Student: Which surface does this nanobody cover on YdgT, a transcription modulator from Erwiniaceae?

Target: MSIHDYLLKFRKVNNLESLEKLFDHLNYTLTEDSEIILMYRAADHRRAELASGGRLFDPGCVPKTLWHYVV

Starting nanobody: QVQLVESGGGLVQAGGSLKVSCAASGRTDSIYFMAWFRQAPGKEREFVSGIIRNGRTFYADSVKGRFTISRDNTKNTVSLQMDSLKPEDTAVYYCAAAERVFYLYSRPEYYRYWGQGTQVTVSS

Computed backbone of the complex, before any changes:
Amino acid sequence: MSIHDYLLKFRKVNNLESLEKLFDHLNYTLTEDSEIILMYRAADHRRAELASGGRLFDPGCVPKTLWHYVV
Amino acid sequence: QVQLVESGGGLVQAGGSLKVSCAASGRTDSIYFMAWFRQAPGKEREFVSGIIRNGRTFYADSVKGRFTISRDNTKNTVSLQMDSLKPEDTAVYYCAAAERVFYLYSRPEYYRYWGQGTQVTVSS
């Protein structure tokens, strides 16, 4: 799957608690390192979107200033 | 709050083995990812190894095949078995913990909780 495909999966949930449950499930089920990396990048992207109040950003377009709110 | 306490550091000959452990206490049910970092004199802290609650492990390239991380979720303890040690492995080893794991998990700023560190010295 692409990073965008994983991002669409994460966009089906709208709060951090539900996102982290889906993330944990994917960590349990995925076995290929290349897929895990894409999934992790998408999860971070969605965490930043939720921190912004739900604003959507295309892959690679998350403002750098939002990352400190994710941690 | 979570408190992390390292143990098991010491002096070892090159080619030898050592095991360091980290015990977590407090609100440990919120901890998803535990990791080891190390810092040699004059260098930045660097990621060594990490483990997710479900058992998935991560290793820095410099330690792959030599170090093994393990986690006992019932005791909230993470251990790092270090084999085939080299003088370059000499550092203070820090336990770190986070409530989430991020793509940039090798960066120290993503970890909320830190131990005091344990010295590992590998003599040639």

Tutor: It covers a largely helical face and the C-terminal tip. Every structure and binding outcome here is computed, not measured. Numbering is sequential along each chain, with no antibody scheme, and all changes are in the binder.

Student: What comes of F to H at position 58 and E to R at position 99?

Tutor: These are expected to help, making this variant the parent, our best so far. In CDR2, H58 keeps phenylalanine's packing against target Y40 and adds a hydrogen bond to it. Neither residue at 99, in CDR3, makes steady contact here.

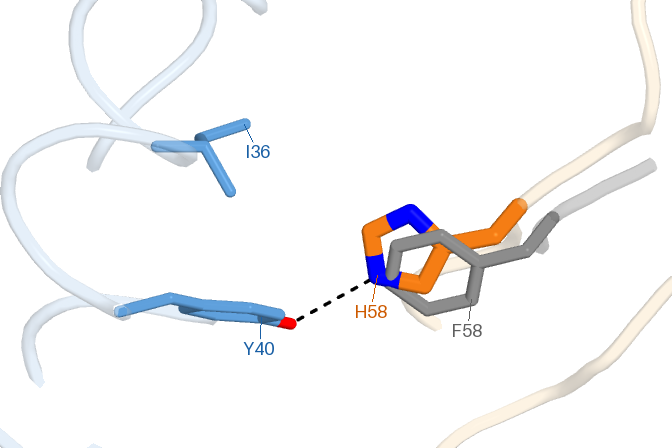
F to H at position 58 near target I36 and Y40, with the old side chain gray, the new orange and target residues blue. Throughout, dashed lines are the polar contacts of just the one model drawn; only those that persist from model to model count as bonds in the text.

Student: And I to T at position 52, with R to L at position 112?

Tutor: The pair is expected to help and carries forward. CDR2's smaller T52 only grazes target N27, where isoleucine packed. CDR3's L112 settles against target V71, which arginine never steadily touched, so hydrophobic packing may contribute.

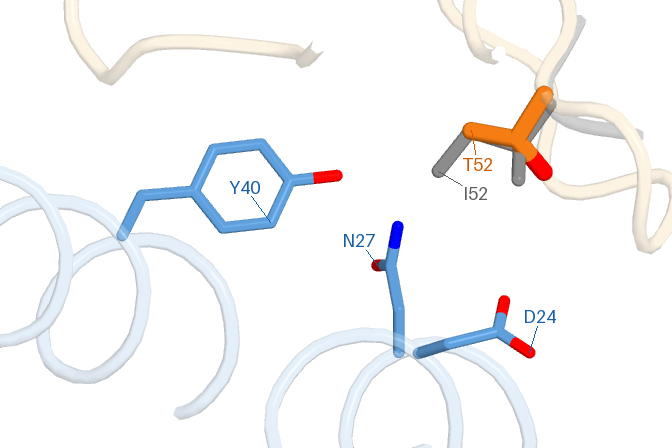
I to T at position 52, near target D24, N27 and Y40.

Student: What about Y to F at position 32 and N to E at position 54?

Tutor: Expect them to hurt badly. Without its hydroxyl, CDR1's residue 32 loses hydrogen bonds to target D24 and N27. In CDR2, E54 replaces a hydrogen bond to that same D24 with a nearby negative charge, probably repelling it.

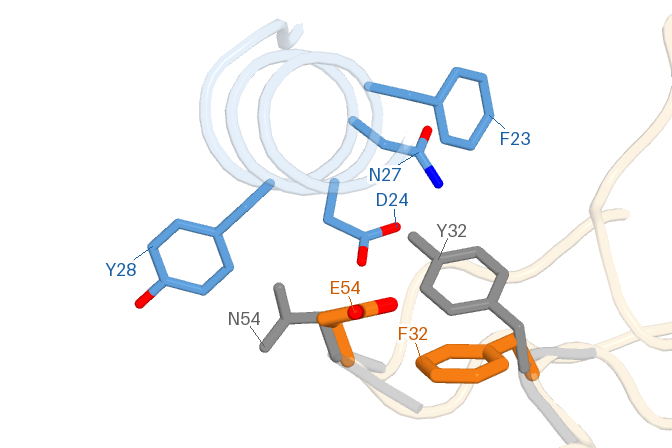
Y to F at position 32 and N to E at position 54, near target F23, D24, N27 and Y28.

Student: F to L at position 33, and L to E at position 104?

Tutor: They are expected to help, and both join the parent. The contacts don't explain why: before and after, CDR1's residue 33 has no steady partner and CDR3's residue 104 just brushes target D44.

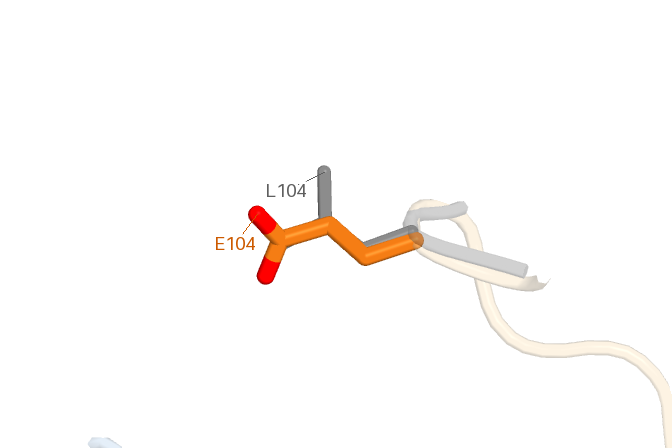
L to E at position 104, with no target residue close enough to draw.

Student: How about H to I at position 58 with R to I at position 99?

Tutor: That is expected to hurt greatly. I58 cannot hydrogen-bond to target Y40 and scarcely reaches it. The parent's R99 now hydrogen-bonds to target V71's backbone, a link I99 loses.

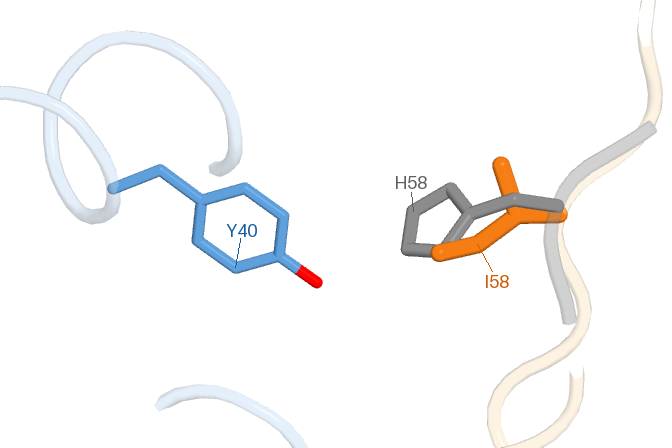
H to I at position 58, near target Y40.

Student: In CDR3, E to D at position 109 and L to Y at position 112?

Tutor: This variant is expected to hurt. The shorter D109 loses a faint contact with target V71, and Y112 only skims that valine, where leucine packed. Binder R99 and R100 also lose their hydrogen bonds to the target's backbone.

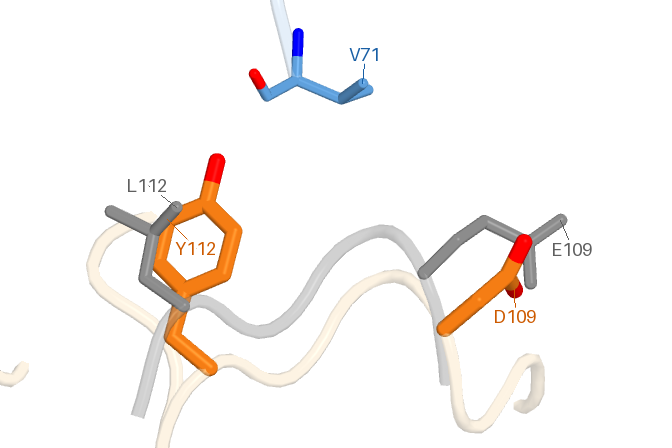
E to D at position 109 and L to Y at position 112, near target V71.

Student: R to Q at position 100, plus L to F at position 112?

Tutor: Together they are expected to hurt severely. CDR3's R100 forms a salt bridge with target E20 and hydrogen-bonds to target V70's backbone. Neutral Q100 hydrogen-bonds to E20 but loses both original links. F112 still packs against target V71, so suspicion leans toward position 100.

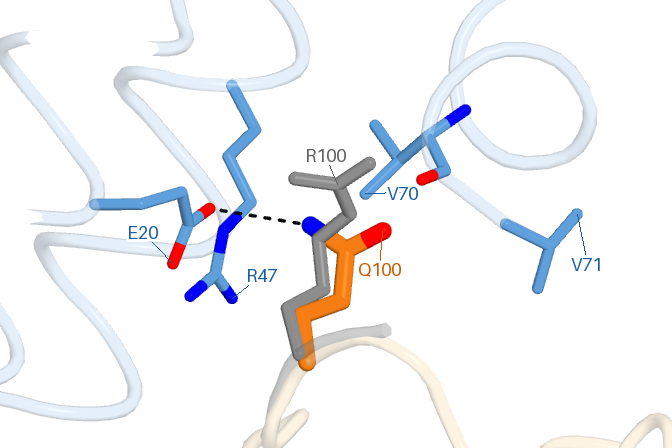
R to Q at position 100, near target E20, R47, V70 and V71.

Student: What happens with Y to D at position 32 and R to D at position 100?

Tutor: They are expected to hurt greatly, and the binder cannot be placed reliably. Carboxylates replace the partners of target D24 and E20, so repulsion is plausible.

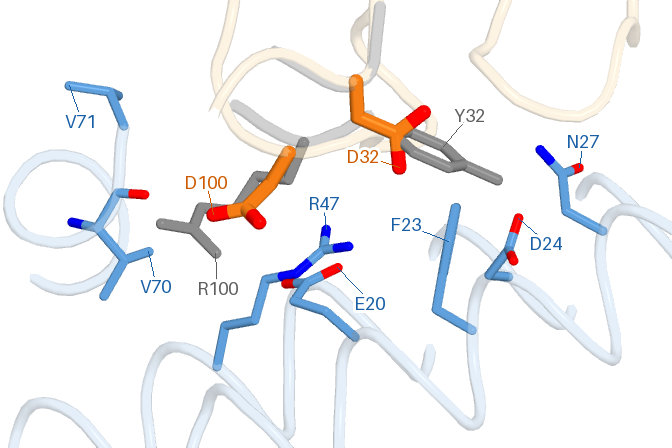
Y to D at position 32 and R to D at position 100, laid onto the parent's pose near target E20 and D24.

Student: R to A at position 100, with F to V at position 102?

Tutor: Shrinking both is expected to hurt badly, leaving the pose uncertain. Alanine cannot bridge to target E20, and valine probably covers less of target D44, V70 and V71 than CDR3's F102 does.

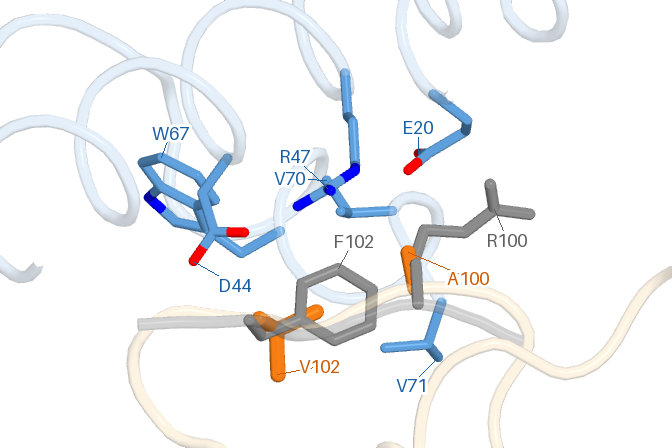
R to A at position 100 and F to V at position 102, near target E20, D44, V70 and V71.

Student: And R to M at position 99, alongside Y to W at position 105?

Tutor: Expect these CDR3 changes to hurt a lot. M99 loses the hydrogen bond to target V71's backbone. The bulkier W105 hardly meets target Y40, where tyrosine packed, and binder H58 loses its hydrogen bond there. A new salt bridge from binder R53 to target D24 apparently cannot compensate.

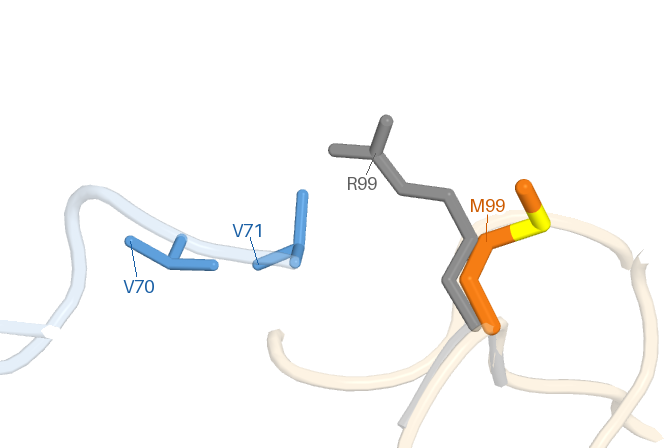
R to M at position 99, near target V70 and V71.

Student: What of N to Y at position 54 and R to F at position 100?

Tutor: The combination is expected to hurt severely, and no dependable pose emerges. The rings probably cannot reproduce asparagine's hydrogen bonds to target D24 or arginine's charge pairing with target E20.

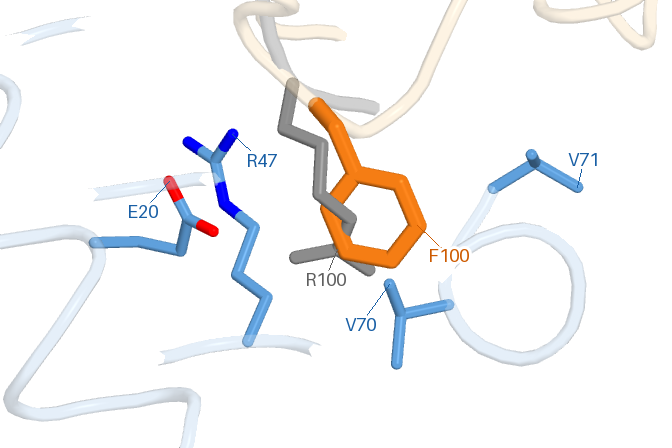
R to F at position 100, laid onto the parent's pose near target E20, R47, V70 and V71.

Student: L to F at position 33, and H to L at position 58?

Tutor: Those are expected to hurt. Residue 33 still makes no steady contact, while L58 gives up histidine's hydrogen bond and close packing with target Y40. That site seems to prefer a polar ring.

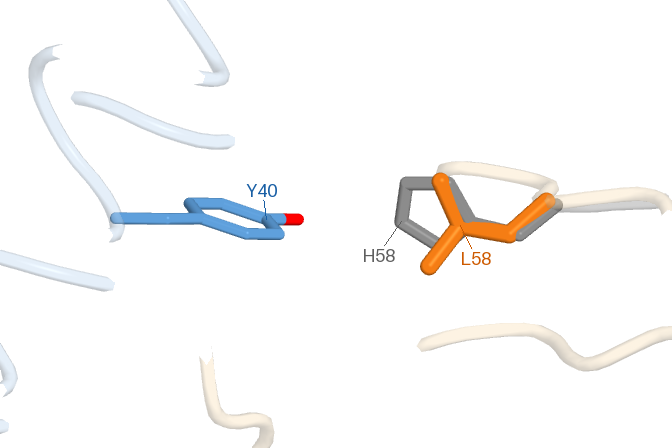
H to L at position 58, near target Y40.

Student: How do R to L at position 99 and R to H at position 100 fare?

Tutor: Replacing both arginines is expected to hurt greatly. L99 lets go of target V71. H100 hydrogen-bonds to target E20 but, shorter and mostly neutral, lacks the salt bridge and the bond to target V70.

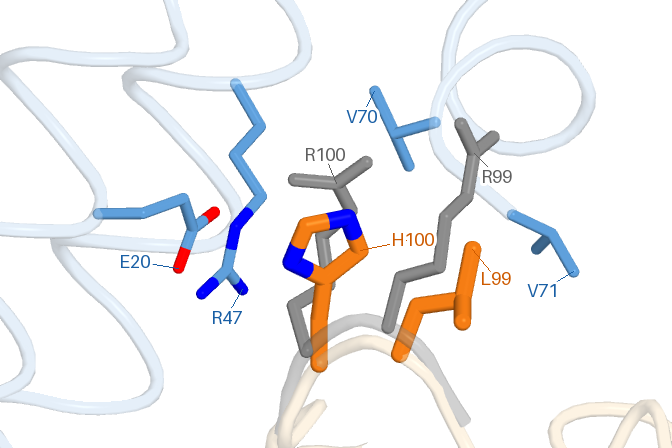
R to L at position 99 and R to H at position 100, near target E20, R47, V70 and V71.

Student: R to L at position 100, with Y to H at position 110?

Tutor: This is expected to hurt badly. L100 rests against target E20 without arginine's polar bonds. In CDR3, the parent's Y110 packs against target V71, a contact the smaller H110 loses.

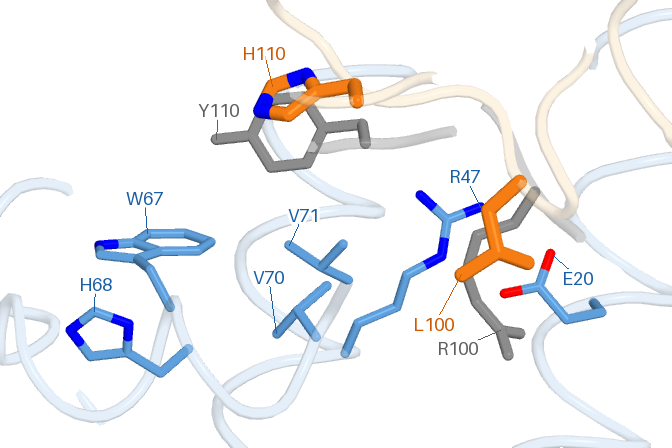
R to L at position 100 and Y to H at position 110, near target E20, V70 and V71.

Student: What about H to I at position 58 and Y to E at position 105?

Tutor: They are expected to hurt severely, with no trustworthy pose. Both original rings lie against target Y40, so removing them plausibly undermines that patch.

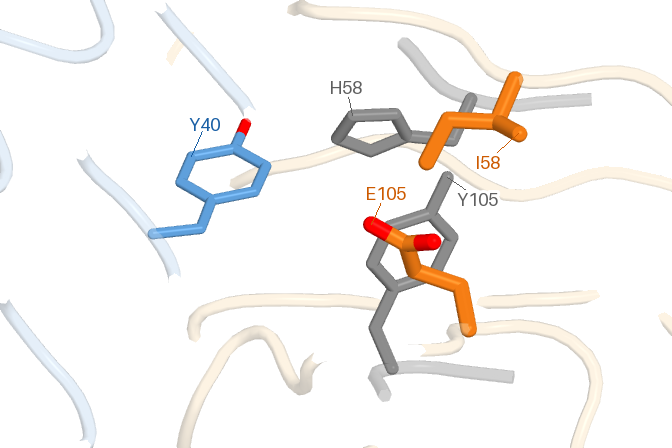
H to I at position 58 and Y to E at position 105, near target Y40.

Student: R to K at position 100, plus L to R at position 112?

Tutor: Expect that to hurt. K100 stays positive and touches target E20, yet loses the salt bridge and the bond to target V70, suggesting that charge alone is insufficient. R112 forfeits leucine's packing against target V71.

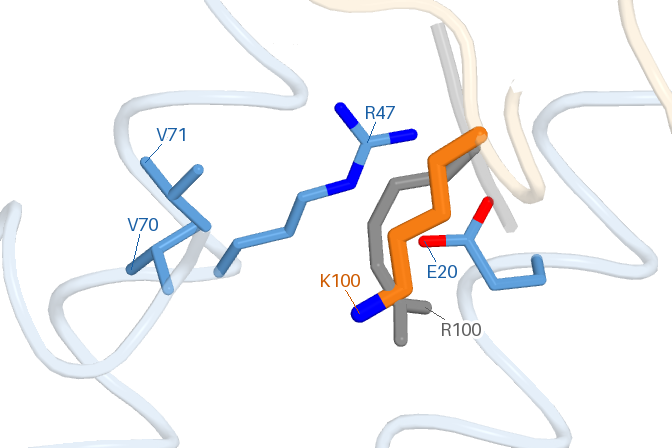
R to K at position 100, near target E20, R47, V70 and V71.

Student: And F to L at position 102, with Y to E at position 110?

Tutor: These are expected to hurt greatly, and the binder's placement becomes unclear. Both parent rings press against target V71, which a smaller leucine and a charged glutamate probably cover poorly.

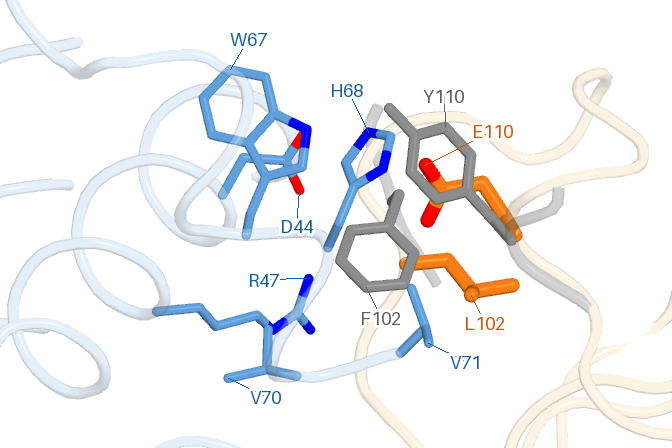
F to L at position 102 and Y to E at position 110, laid onto the parent's pose near target D44, V70 and V71.

Student: Which design comes out best?

Tutor: The parent carrying L33, T52, H58, R99, E104 and L112. Together these changes are expected to help greatly over the start, and the predicted interface is confident.

Final nanobody: QVQLVESGGGLVQAGGSLKVSCAASGRTDSIYLMAWFRQAPGKEREFVSGITRNGRTHYADSVKGRFTISRDNTKNTVSLQMDSLKPEDTAVYYCAAARRVFYEYSRPEYYLYWGQGTQVTVSS

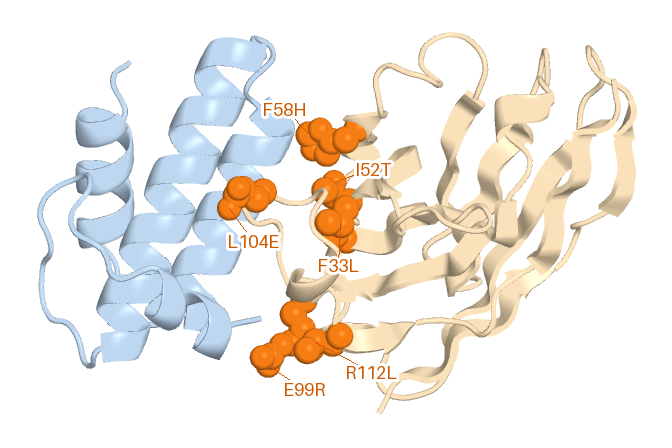
The final complex, with the target pale blue, the binder pale orange and changed side chains as orange spheres.

Student: So what does this target want from a binder?

Tutor: Changes come in pairs, so individual roles are inferred. The predictions favor arginine at binder position 100, spanning target E20 and V70, and at 99, reaching the terminal backbone. They favor neutral hydrogen bonders, Y32 and N54, beside target D24, and polar rings, H58 and Y105, against target Y40. Around target V71 they prefer aromatic F102 and Y110 with aliphatic L112. Binder R56, V101 and Y103 also carry the modelled interface, though no variant tests them.

The predictions argue against placing acids opposite target E20 or D24, replacing R100 even with lysine, and trading the interface rings for aliphatic or acidic side chains.